The target is immunity protein 8 of a polymorphic toxin system from Mesorhizobium: MRAQYKGHRILDTDVGAFALDTWNPRDPTDFSVTIDFYAGPEGDNSADAFTATVCSPNWFLRSQGGKVFAAESVIFMRRFDYVELEKFLRDRCAATEGETWQAIGAQLTRLGRWEFDYRL

The starting binder was an antibody Fv: VH: QVQLVQSGAEVKKPGSSVKVSCKASGGTFKPRLDSWVRQAPGQGLEYLGWILAYLGNAKYNEKFKGRVTITADKSTSTAYMELSSLRSEDTAVYYCAREVEDEDDPNIIKEYWGQGTMVTVSS VL: DVVMTQSPLSLPVTLGQPASISCRSSQSLKRLFSSDRLYWFQQRPGQSPRRLIYKVSNRDSGVPDRFSGSGSGTDFTLKISRVEAEDVGVYYCMQQFQLPYTFGQGTKLEIK

Predicted structure:
Amino acid sequence: MRAQYKGHRILDTDVGAFALDTWNPRDPTDFSVTIDFYAGPEGDNSADAFTATVCSPNWFLRSQGGKVFAAESVIFMRRFDYVELEKFLRDRCAATEGETWQAIGAQLTRLGRWEFDYRL
Amino acid sequence: QVQLVQSGAEVKKPGSSVKVSCKASGGTFKPRLDSWVRQAPGQGLEYLGWILAYLGNAKYNEKFKGRVTITADKSTSTAYMELSSLRSEDTAVYYCAREVEDEDDPNIIKEYWGQGTMVTVSS
Amino acid sequence: DVVMTQSPLSLPVTLGQPASISCRSSQSLKRLFSSDRLYWFQQRPGQSPRRLIYKVSNRDSGVPDRFSGSGSGTDFTLKISRVEAEDVGVYYCMQQFQLPYTFGQGTKLEIK
Repeated sequence: MRAQYKGHRILDTDVGAFALDTWNPRDPTDFSVTIDFYAGPEGDNSADAFTATVCSPNWFLRSQGGKVFAAESVIFMRRFDYVELEKFLRDRCAATEGETWQAIGAQLTRLGRWEFDYRL
Repeated sequence: QVQLVQSGAEVKKPGSSVKVSCKASGGTFKPRLDSWVRQAPGQGLEYLGWILAYLGNAKYNEKFKGRVTITADKSTSTAYMELSSLRSEDTAVYYCAREVEDEDDPNIIKEYWGQGTMVTVSS
Repeated sequence: DVVMTQSPLSLPVTLGQPASISCRSSQSLKRLFSSDRLYWFQQRPGQSPRRLIYKVSNRDSGVPDRFSGSGSGTDFTLKISRVEAEDVGVYYCMQQFQLPYTFGQGTKLEIK
């Protein structure tokens, strides 16, 4: 069984854009956006939500400086680029395999917190 | 100026099914998430599930898994909730809720609710 | 399931006075880089619910500024600075931290 990226939704930003391809940060090198990305079994219409924060290192240093973090479900990009982000999500899902969807979800939860992560 | 109009009240026998519709009209907007919530008489709110209409992806409260089906028709801006194997405890008002882009600022996301559909399950 | 517990369940208030409703979750709703997914809804008598507050403290469009939300983690509060007659109804908190999304029991606000 292999995962497939199915799309995304913006959850938290200072602008109300619905999709990353319509969202434009004020400064593409100092940004943060929280998304649900959707992934499901390849060849199946079902998908689960995985919550990730996509941010620049500049935003992270400015907003979170001085704290110790064990960051999970964070995707760093120096400059916001929708095409590059979508390709990354697509490729990472396509590279994820397992015997069951639960096994795949357990792998993907490192990239974005799986909505059923509490079951692991 | 989005308006969500649900189908009319229904009286059903135990073991049957009901399908409630929720149609949007008005404005230039792009719906994102359609949710379904129910409220038994004199009780609180209970979440059933949701659908992302543009992806066709639906999720359900596990309590209702196997009995509830949520679908959407993008061409008519209509969402549907079907509940099967009805029991007397399914007597409730069923609401749809929809996230949409604001008509003046697509970066603002509003939430609208339908008027509710009373479903009564009795012998 | 995340259990949402509201207090009080019944809240009689004199017109023009402040009101405060508490919501507590059975587990933390805190996220590392974003607002907690905690929402407040109002249901006036005979009407559908409407969202008042999203992500703890953000007022929805058309919601009067006398409504405010606060809190983090497990403890959240909805405040009405000056209760008006139109505020009568039931108030619900809801979490969208994990499925199934769950509501509190409701707090019935009434005018004394």

The site spanned exposed strands, including K6 to R9, T34, Y38 and T51 to T53, and neighboring loops bearing V15 to A19, A47, S73 and R113. It mixed aromatic and small side chains with charged ones. Target residues have no prefix, while binder residues carry H: or L: for the heavy or light chain, each numbered sequentially. All structures and outcomes here were computed, and none was tested experimentally.

## Mutant 1: tyrosine in CDR-H2

H:L52->Y gave a poorer predicted binder than its parent, the starting design. Neither could be placed reliably on the target, so no contacts explained the cost of the larger side chain. Leucine stayed.

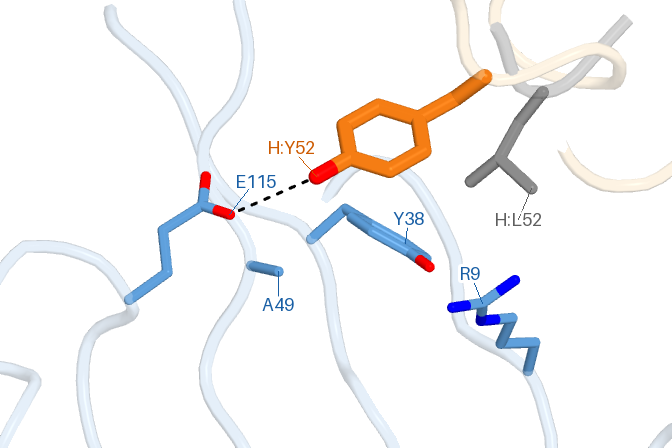
H:L52->Y is shown with the old side chain in gray, the new one in orange, and target R9, Y38, A49 and E115 in blue. Only one of the repeated predictions is pictured each time, with dashes for its possible hydrogen bonds; a bond that most other predictions lack is treated as absent in the text.

## Mutant 2: aspartate and glycine

H:E101->D/L:R31->G left predicted binding about the same. The pair shortened an acid in CDR-H3 and removed a positive side chain from CDR-L1. The binding geometry remained uncertain, and neither mutation was kept.

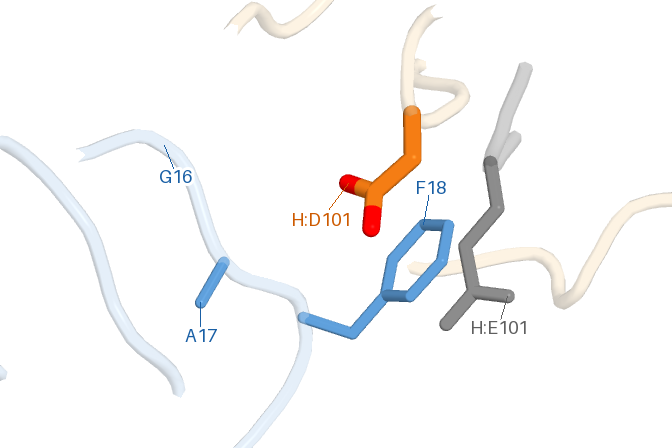
H:E101->D is shown with target G16, A17 and F18.

## Mutant 3: asparagine and methionine

H:L52->N/H:N107->M was a poorer predicted binder and was dropped. CDR-H2 became more polar and CDR-H3 more hydrophobic, but with no dependable pose and both changed together, the loss could not be traced to either.

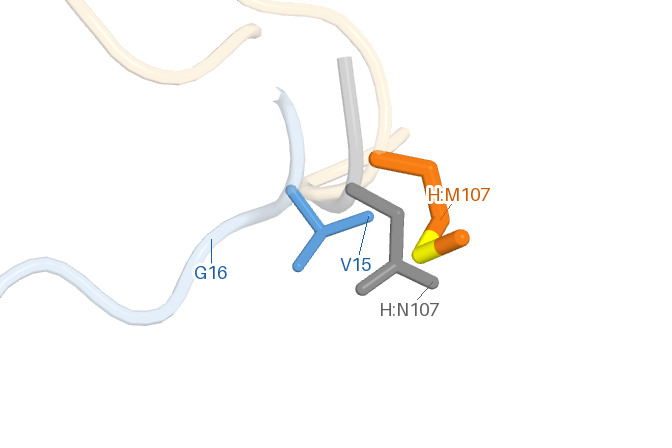
H:N107->M is shown with target V15 and G16, the old binder laid onto the new pose.

## Mutant 4: histidine in CDR-H3

H:E99->H made no appreciable difference to predicted binding. The glutamate had no reliable placement in the parent, and the histidine only grazed target F18. The starting design remained the parent.

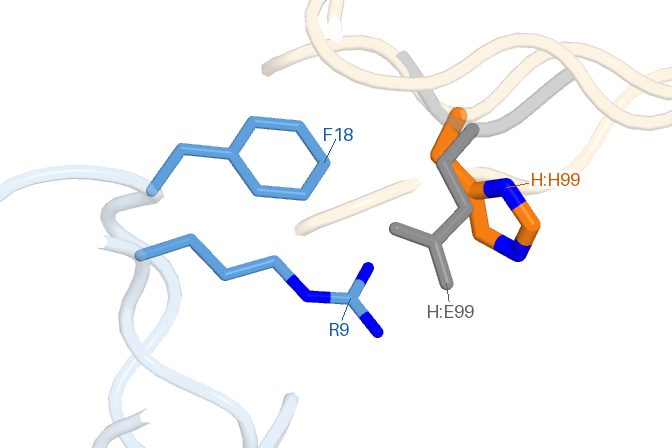
H:E99->H is shown with target R9 and F18.

## Mutant 5: aromatics for arginines

H:R32->Y/L:R31->F produced a far better predicted binder and became the parent. Where the pose had been uncertain, L:F31 in CDR-L1 now lay against target T34, T51, A52, S73 and R113. H:Y32 in CDR-H1 only brushed F18.

A phenyl ring can cover threonine and alanine methyl groups and lie along an arginine, whereas the old positive charge may have been unwelcome near R113. This suggested a larger role for L:F31, although neither mutation was tried alone.

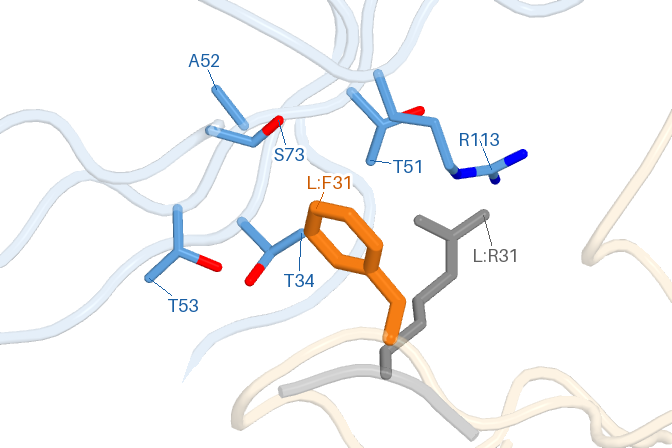
L:R31->F is shown with target T34, T51, A52, T53, S73 and R113.

## Mutant 6: tyrosine in CDR-H1

With H:P31->Y, the design was a better predicted binder, and the mutation was carried forward. Proline had contacted only target F18. Tyrosine kept that contact, reached A19, D21 and T22, and hydrogen-bonded to D21. Nearby, F18 gained contact with H:Y54 and lost it with H:E99. The benefit plausibly came from a ring long enough to cover the loop, with a hydroxyl suited to the acid beyond it.

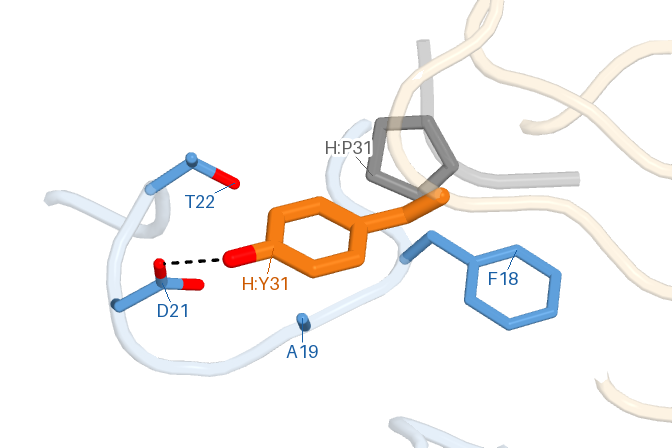
H:P31->Y is shown with target F18, A19, D21 and T22.

## Mutant 7: leucine for proline

H:P106->L was level with the parent in predicted binding and was not kept. This CDR-H3 proline had skimmed target G16, and leucine made similarly faint contact with G16 and A17. The added hydrophobic surface apparently found little to cover.

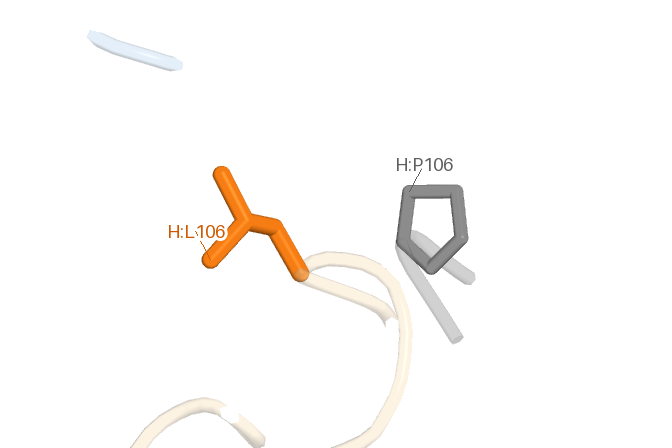
H:P106->L is shown with no target residue close enough to draw.

## Mutant 8: a tyrosine in each chain

H:L52->Y/L:F31->Y yielded a poorer predicted binder, so the parent stood. H:L52 had rested against target F18 and Y38, while its replacement met R9 and F18. L:Y31 hydrogen-bonded to the T51 backbone and still touched T51 and R113, but gave up T34, A52 and S73. Elsewhere, H:K59 gained contact with E115, and H:Y54 lost both its F18 contact and its hydrogen bond to the H8 backbone.

Either tyrosine may have disturbed a close fit. H:L52->Y had also been unfavorable alone in mutant 1, so the light-chain hydroxyl could not be singled out.

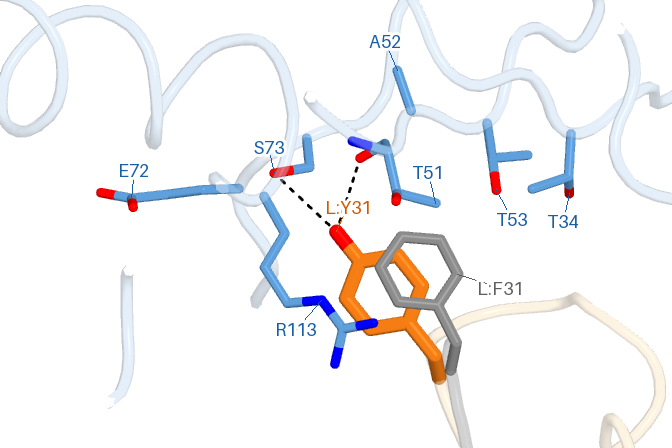
L:F31->Y is shown with target T34, T51, A52, T53, E72, S73 and R113.

## Mutant 9: glutamine in CDR-H3

Predicted binding was essentially unchanged by H:I108->Q. Isoleucine had just reached target G16, and glutamine made only glancing contact with T13 and G16. Polarity seemed to matter little at this edge of the interface, and isoleucine stayed.

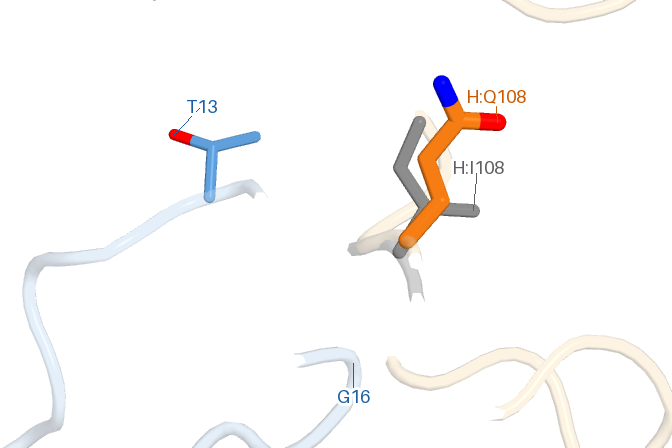
H:I108->Q is shown with target T13 and G16.

## Mutant 10: asparagine and tryptophan

L:F31->N/L:Q98->W was a far poorer predicted binder and was discarded. Asparagine made no stable contact where phenylalanine had covered the patch around target T51. In CDR-L3, glutamine had rested on Y118, but tryptophan merely grazed R113. L:L99 gained contact with E115, while H:Y54 lost F18, L:L32 lost S73, and H:K59 lost its hydrogen bond to the A47 backbone.

Removing the ring was a plausible cause of this disruption across both chains, though the bulky tryptophan may have contributed.

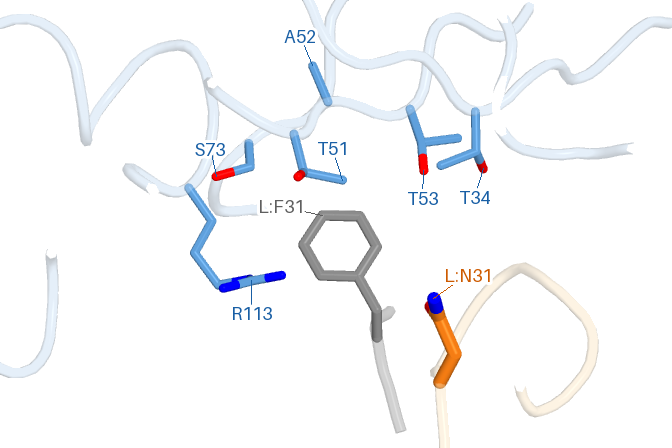
L:F31->N is shown with target T34, T51, A52, T53, S73 and R113.

## Mutant 11: threonine and glutamine

H:I108->T/L:L32->Q gave a comparable predicted binder and was not carried forward. Threonine, like isoleucine, hardly met target G16. In CDR-L1, leucine's contact with S73 gave way to glutamine hydrogen bonds with T53 and the backbones of E72 and S73, while L:F31 lost contact with S73. The new bonds may only have repaid the lost packing and the cost of taking polar groups out of water.

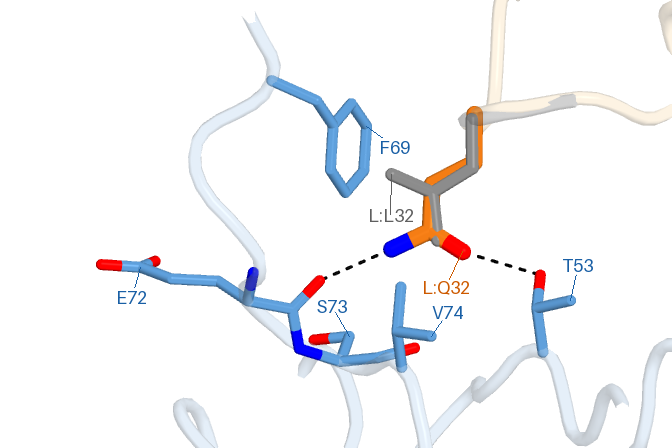
L:L32->Q is shown with target T53, F69, E72, S73 and V74.

## Mutant 12: isoleucine in CDR-H2

H:N57->I made a better predicted binder, which became the parent. Asparagine had only skirted target Y38 and A47. Isoleucine settled against both and reached K6. A nonpolar side chain probably suited this surface, which offered an aromatic ring, a methyl group and the hydrocarbon stem of a lysine.

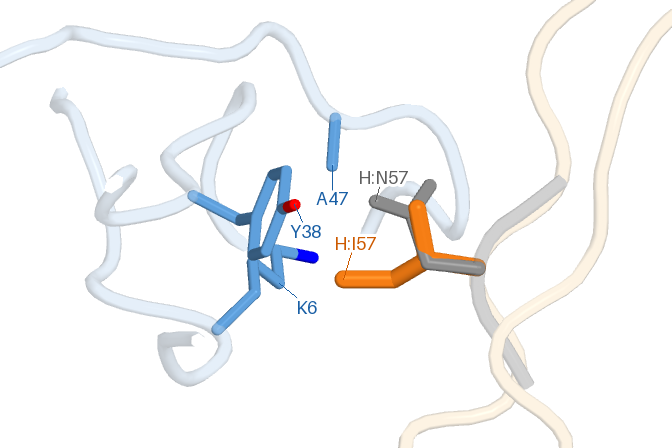
H:N57->I is shown with target K6, Y38 and A47.

## Mutant 13: leucine for glutamate

H:E101->L was neither a better nor a poorer predicted binder, and glutamate stayed. It had lain against target F18 and hydrogen-bonded to T22 and the F18 backbone, whereas leucine only brushed G16 and A17. The contacts did not explain why losing these bonds cost so little.

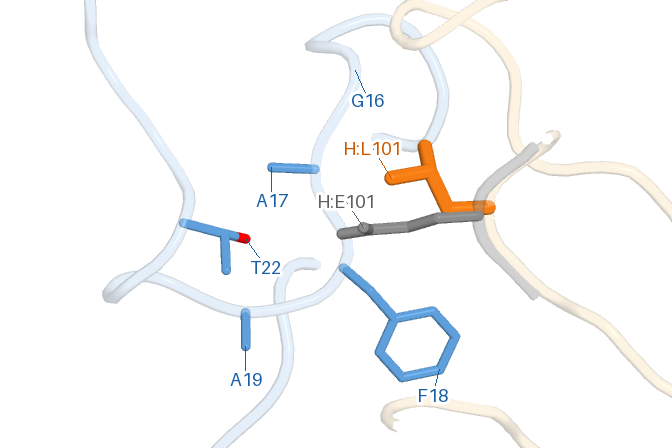
H:E101->L is shown with target G16, A17, F18, A19 and T22.

## Mutant 14: leucine in CDR-H2

H:I57->L roughly matched the parent in predicted binding and was not adopted. Leucine retained the contacts with target Y38 and A47 but not K6, and H:E101 lost its hydrogen bond to T22. Nonpolar cover of Y38 and A47 therefore seemed more important than the exact branching or reaching K6.

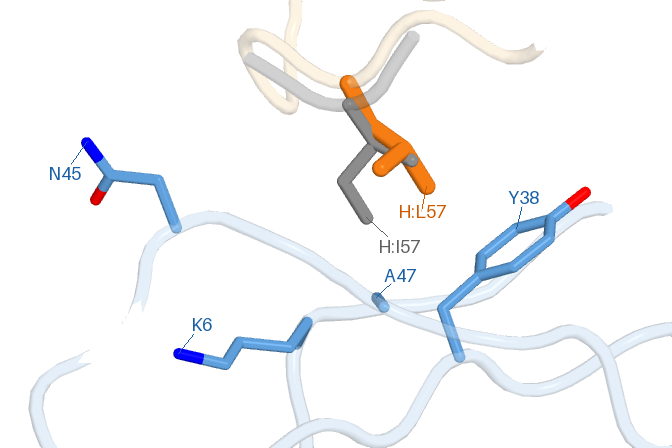
H:I57->L is shown with target K6, Y38, N45 and A47.

## The best design

Mutant 12 was the best overall, carrying H:P31->Y/H:R32->Y/H:N57->I/L:R31->F. It was a far better predicted binder than the start, with a confidently modelled interface.

Its sequence was: VH: QVQLVQSGAEVKKPGSSVKVSCKASGGTFKYYLDSWVRQAPGQGLEYLGWILAYLGIAKYNEKFKGRVTITADKSTSTAYMELSSLRSEDTAVYYCAREVEDEDDPNIIKEYWGQGTMVTVSS VL: DVVMTQSPLSLPVTLGQPASISCRSSQSLKFLFSSDRLYWFQQRPGQSPRRLIYKVSNRDSGVPDRFSGSGSGTDFTLKISRVEAEDVGVYYCMQQFQLPYTFGQGTKLEIK

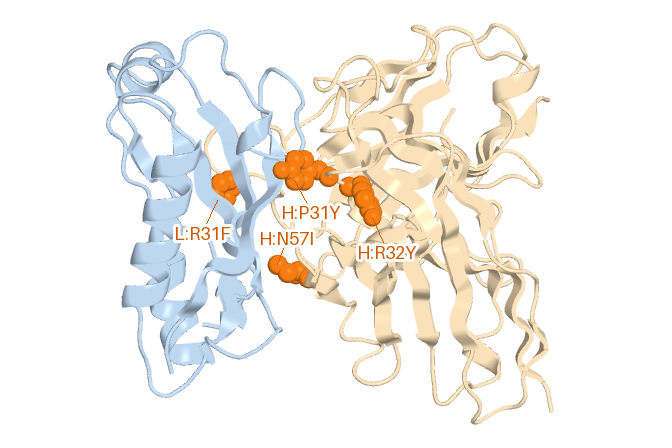
The final complex is shown with the target in pale blue, the binder in pale orange, and side chains that differ from the start as orange spheres.

## What the target wants

The predictions favored aromatic or aliphatic side chains fitted to separate patches: L:F31 between T34, T51 and R113, H:Y31 across F18 with a hydrogen bond to D21, and isoleucine or leucine at H:57 against Y38 and A47. Single mutations supported the last two choices, while L:F31 arrived together with H:Y32.

Around these, H:L33, H:W50, H:L52, H:Y54, H:L55 and H:I109 covered F18 or Y38, and L:F33 met W59, F60 and F69. Salt bridges joined H:K59 to D48 and E115, H:E62 to R119, and L:K55 to D12. Of these supporting residues, only H:L52 was varied.

The predictions disfavored tyrosine at H:52. On the weaker evidence of paired mutations, they also argued against asparagine there and against replacing L:F31 with tyrosine or asparagine. The substitutions tried at H:101, H:106 and H:108 offered no predicted gain, and neither did the mutant that traded packing for hydrogen bonds at L:32.